Target, a DUF3263 domain-containing protein: MAELTERDRAVLELEGRGWRTAGAKEQAIRQELGISATRYYQLLNALLDRAEALAHAPVLVNRLRRVRQQRREAR

Starting antibody Fv: VH: QVQLVQSGAEVKKPGASVKVSCKAFGYTSDLFAVHWVRQAPGQGLEWVGWISMLEPDSRYAQKFQGRVTMTRDTSISTAYMELSRLRSDDTAVYYCARINVSHRGGFSSWGQGTMVTVSS VL: DIQMTQSPSSVSASVGDRVTIACQASQYVSSNLNWYQQRPGKAPQLLIYAASNLASGVPSRFSGSGSGTDFTLTINSLQPEDFATYYCQQTYSTPWTFGGGTKLEIK

The site is largely helical and includes the loop residues R17, R20 and G34 to S36. Binder residues are marked HC (heavy chain) or LC (light chain), and unmarked residues belong to the target. Numbering is sequential along each chain. The structures and all effects on binding are computational predictions, not measurements. Each mutant is compared with the working design, the best so far.

The first mutant models HC W50Q, in CDR-H2, and binding appears unaffected. Tryptophan rests against R30 and Q31, whereas glutamine packs and hydrogen-bonds with Q31. HC E55 gains a salt bridge to R30 while LC W96 loses its hydrogen bond to Q31, so the changes may cancel. The substitution is not kept.

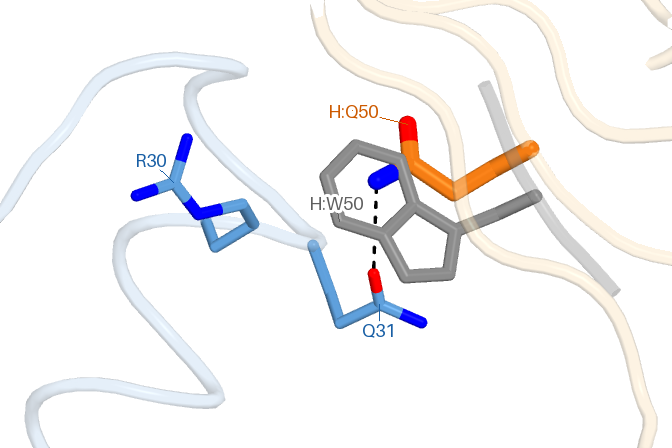
HC W50Q beside R30 and Q31, with the old side chain gray, the new one orange and target residues blue. Here and below, any dashes link polar atoms that lie close in one sampled model; the description keeps to bonds found in a majority of the models.

Predicted affinity decreases following HC S52Q, also in CDR-H2. Serine sits against G34 and hydrogen-bonds to its backbone. Glutamine cannot be placed reliably, perhaps because it is too long for so close an approach. Serine stays.

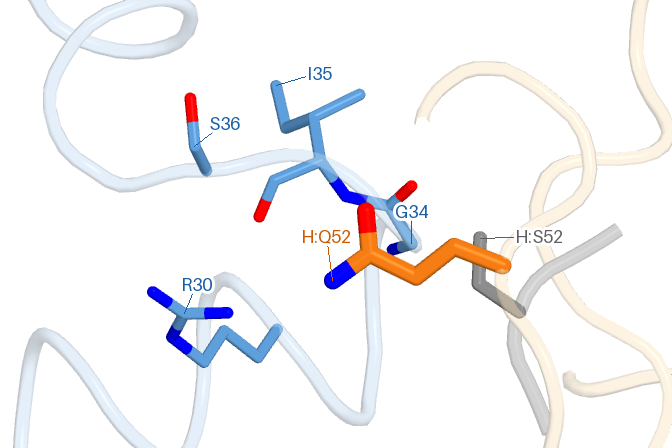
HC S52Q with R30, G34, I35 and S36.

With HC W50Y in place, the binder is predicted to match the working design. Tyrosine lies against R30 and Q31 as tryptophan does, suggesting that a smaller ring suffices. Tryptophan is retained.

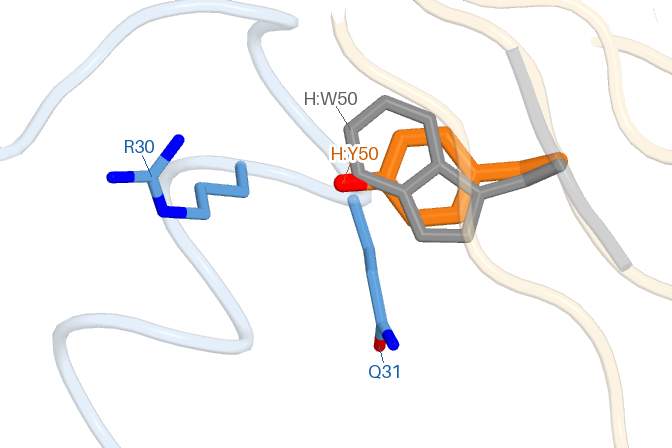
HC W50Y with R30 and Q31.

HC L54V, in CDR-H2, helps modelled binding. Leucine contacts I35, and the shorter, branched valine contacts both G34 and I35. In CDR-H1, HC Y27 now packs and hydrogen-bonds with E6, and HC F32 reaches A10, so the smaller residue may let the heavy chain settle more closely. This mutant becomes the working design.

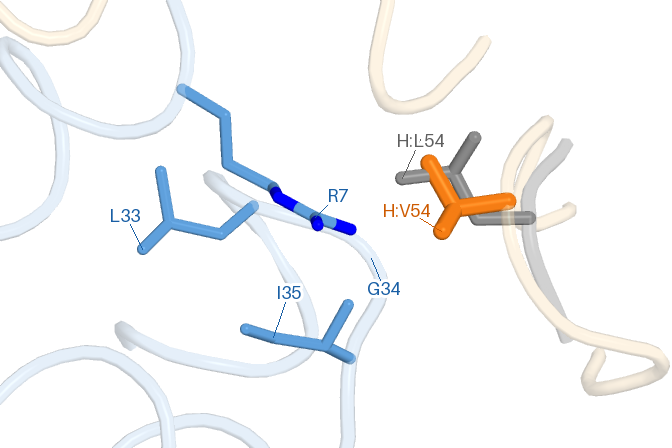
HC L54V with R7, L33, G34 and I35.

On this prediction, HC R104H in CDR-H3 would make binding stronger. The arginine, which forms a salt bridge with E13 in the starting design, by this stage only lies against the similarly charged R17. Histidine keeps that packing and, being mostly neutral, probably relieves the repulsion. Elsewhere, HC S29 meets E6, and hydrogen bonds form from the HC G105 backbone to E32 and from LC Y28 to R20. The substitution is carried forward.

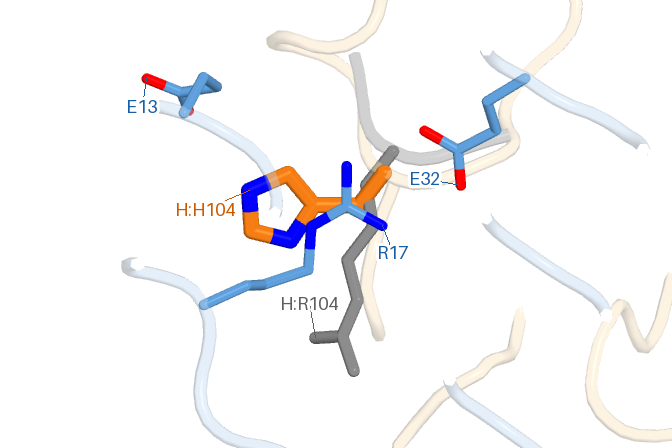
HC R104H with E13, R17 and E32.

LC W96L, in CDR-L3, is predicted to be neutral for binding. Tryptophan presses against Q31, which leucine only grazes, so this packing seems dispensable. The working design is unchanged.

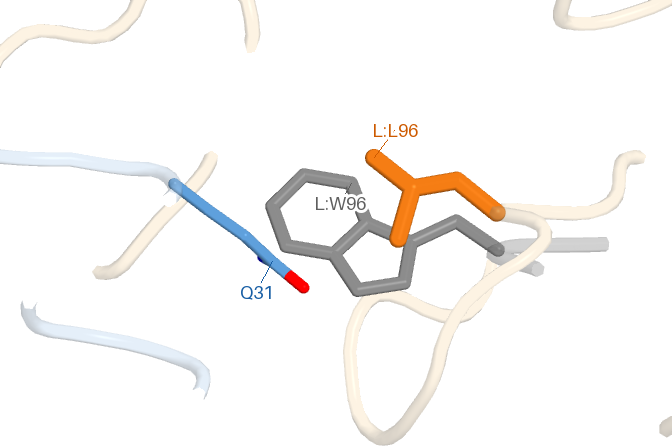
LC W96L with Q31.

When HC E55Y is modelled in CDR-H2, it appears to impair binding severely. Glutamate lies against I35, but tyrosine only brushes G34 and I35, and both HC Y27 and HC S29 lose contact with E6. The bulky ring or the loss of charge may shift how the heavy chain sits. Glutamate stays.

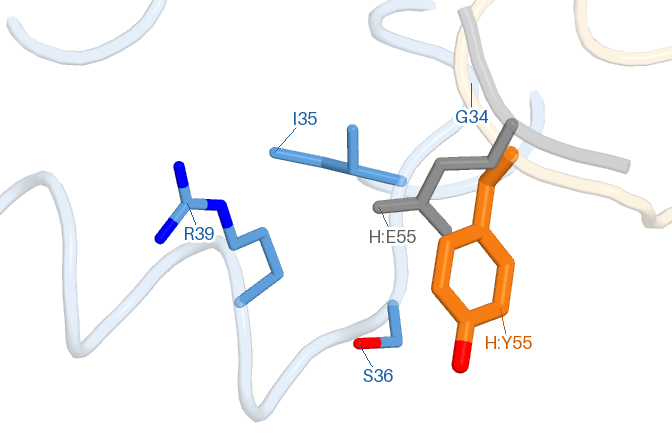
HC E55Y with G34, I35, S36 and R39.

Computed affinity falls following HC D30T, in CDR-H1. Aspartate packs against E6 despite their shared negative charge, while threonine scarcely reaches it. HC R98 gains a salt bridge to E6, but the contacts of HC Y27 and HC S29 with that residue disappear. These losses may outweigh the better charge pairing, and the mutant is set aside.

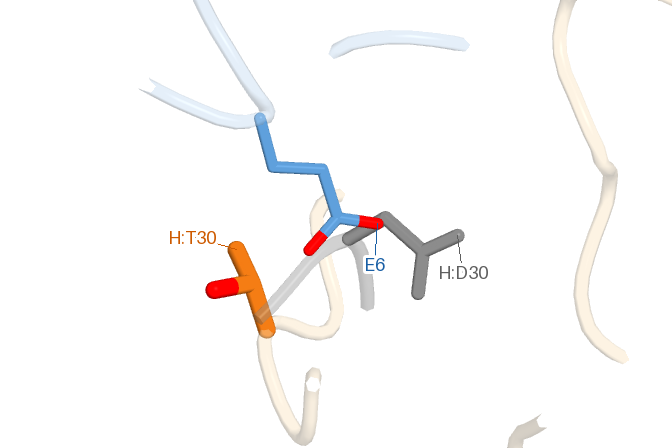
HC D30T with E6.

With HC F32V in CDR-H1, the binder is expected to fall far short of the working design. The phenylalanine ring spans E6, R7, A10 and L33, whereas valine has no well-defined placement. It is probably too small to bridge this partly nonpolar surface. Phenylalanine is retained.

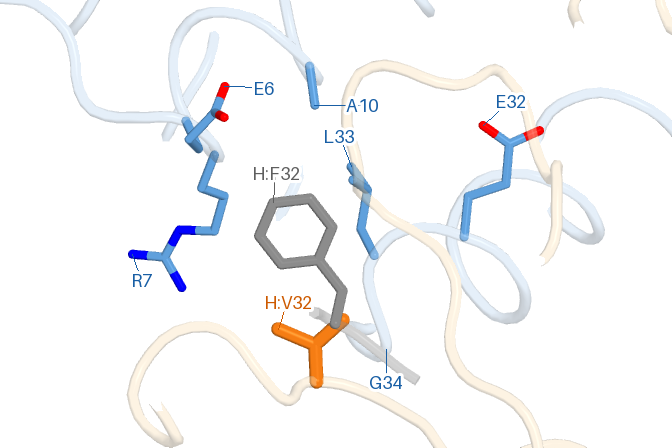
HC F32V with E6, R7, A10, L33 and nearby target residues.

HC D57S, in CDR-H2, does not change predicted binding. Aspartate forms a salt bridge with R30, and serine makes no lasting contact with the target. The bridge apparently contributes little, as often happens when water competes for charged groups. The substitution is not adopted.

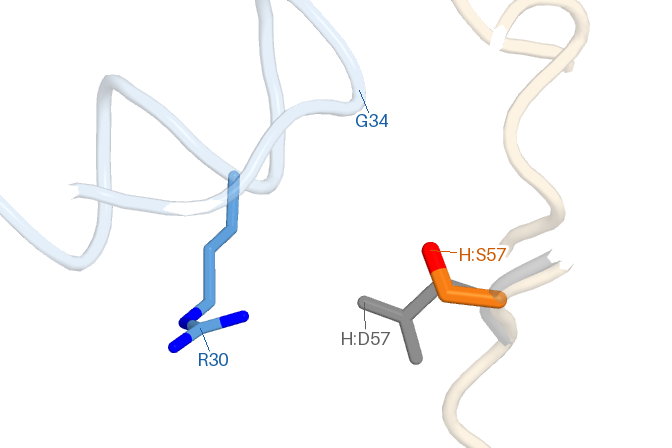
HC D57S with R30 and G34.

According to the prediction, LC Y92D in CDR-L3 would strengthen binding. Tyrosine only skims T21, A24 and Q27, whereas aspartate forms a salt bridge with R20. LC Y28 loses its hydrogen bond to R20, and HC V101 gains packing against L33. Exchanging a loosely engaged ring for a complementary charge plausibly explains the gain, and the substitution joins the working design.

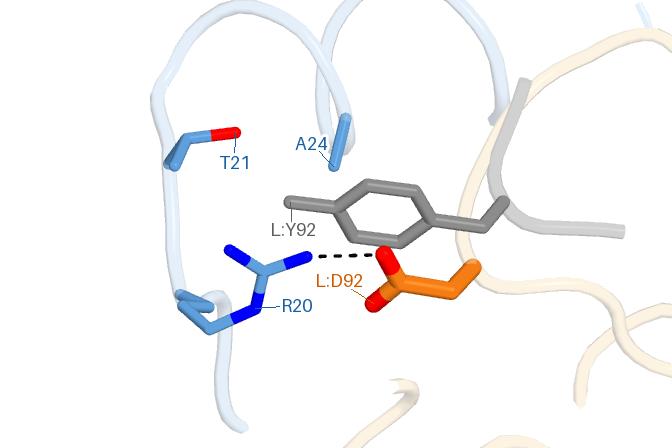
LC Y92D with R20, T21 and A24.

Applied to this binder, LC Y28L in CDR-L1 is predicted to be neutral. Tyrosine lies against R20, while leucine makes only marginal contact. That packing may matter little with LC D92 holding R20. Tyrosine stays.

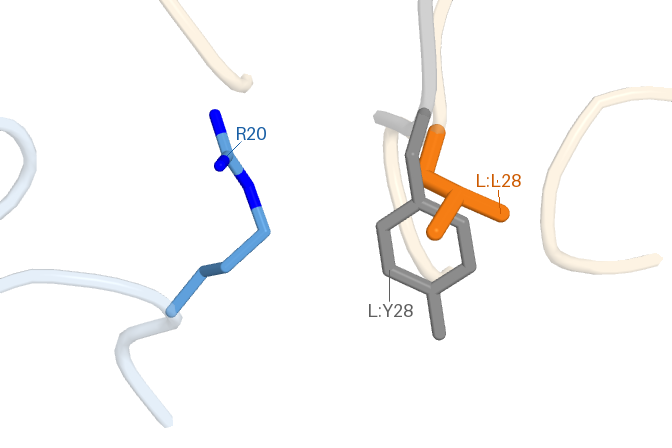
LC Y28L with R20.

The next mutant models LC W96H, which appears to leave binding as it is. Tryptophan now contacts Q31 and E32. Histidine packs against Q31 alone but adds a hydrogen bond to it, while LC T94 loses its packing against Q27. The exchange seems even and is not carried forward.

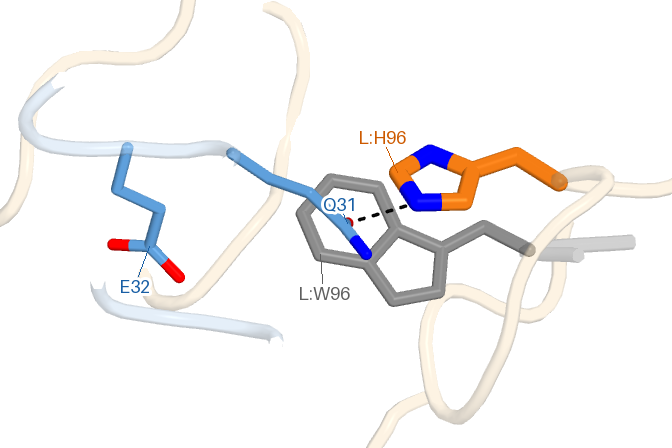
LC W96H with Q31 and E32.

Predicted affinity is maintained following HC S29N, in CDR-H1. Both small polar residues rest against E6, and the amide adds no evident interaction. Serine is retained.

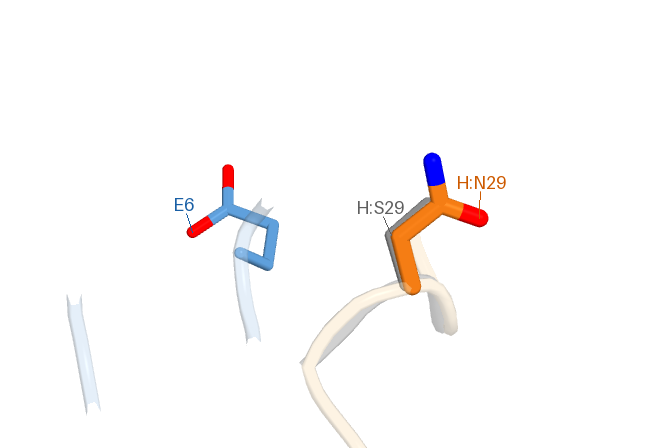
HC S29N with E6.

With HC S102H in CDR-H3, the binder is computed to be about level with the working design. Serine hardly reaches E13, whereas histidine packs and hydrogen-bonds with it. The contacts do not explain why no gain follows, and the substitution is left out.

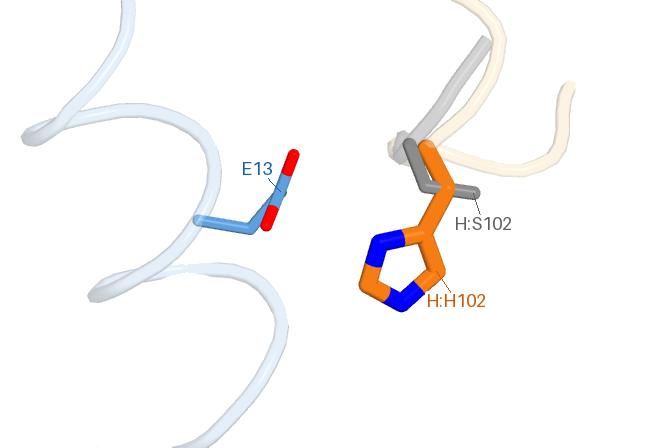
HC S102H with E13.

HC S52T hurts modelled binding badly. Threonine still lies against G34 but lacks serine's hydrogen bond to the backbone, and a new salt bridge between HC R98 and E6 does not compensate. The extra methyl group may turn the hydroxyl away. Together with HC S52Q, this suggests a space too tight for larger residues, and serine stays.

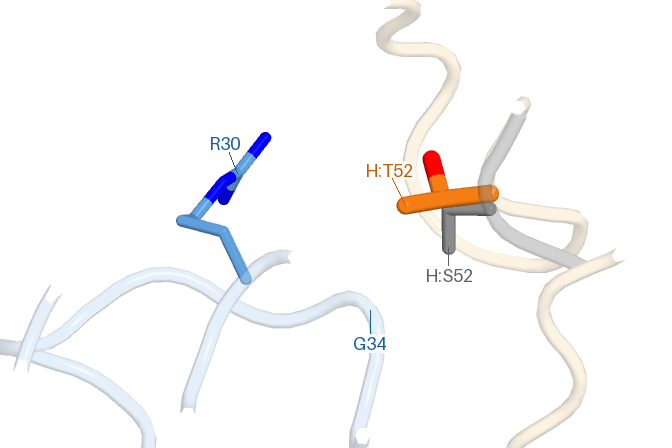
HC S52T with R30 and G34.

The best design carries HC L54V, HC R104H and LC Y92D. Its interface is modelled with confidence, and it is predicted to bind far better than the starting design.

Final Fv: VH: QVQLVQSGAEVKKPGASVKVSCKAFGYTSDLFAVHWVRQAPGQGLEWVGWISMVEPDSRYAQKFQGRVTMTRDTSISTAYMELSRLRSDDTAVYYCARINVSHHGGFSSWGQGTMVTVSS VL: DIQMTQSPSSVSASVGDRVTIACQASQYVSSNLNWYQQRPGKAPQLLIYAASNLASGVPSRFSGSGSGTDFTLTINSLQPEDFATYYCQQTDSTPWTFGGGTKLEIK

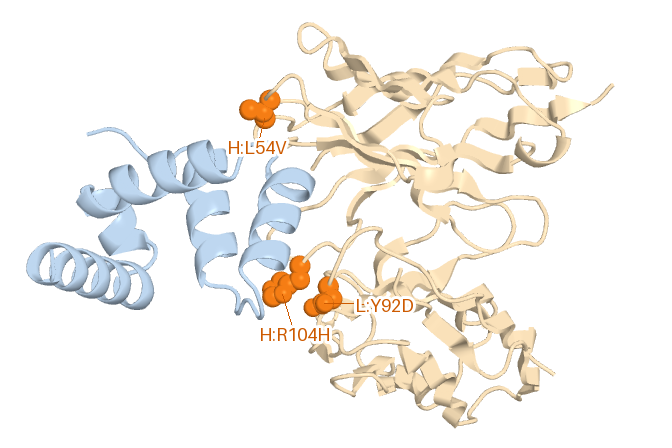
The final complex, with the target pale blue, the binder pale orange and side chains that differ from the start as orange spheres.

Against this target, the predictions favor a large aromatic residue at HC 32 across E6, R7, A10 and L33, a serine at HC 52 bonded to the G34 backbone, and glutamate over tyrosine at HC 55 beside I35. Substitutions at these positions bring the largest predicted losses. The predictions also favor a compact hydrophobic residue at HC 54, histidine over arginine at HC 104 beside R17, and an acidic residue at LC 92 facing R20.

HC 29, 50, 57 and 102 and LC 28 and 96 tolerate the alternatives tried, without predicted gain. The changes to avoid are shrinking HC F32, adding bulk against the G34 to S36 loop, and loosening the CDR-H1 contacts with E6, where HC D30 is preferred to threonine despite its like charge.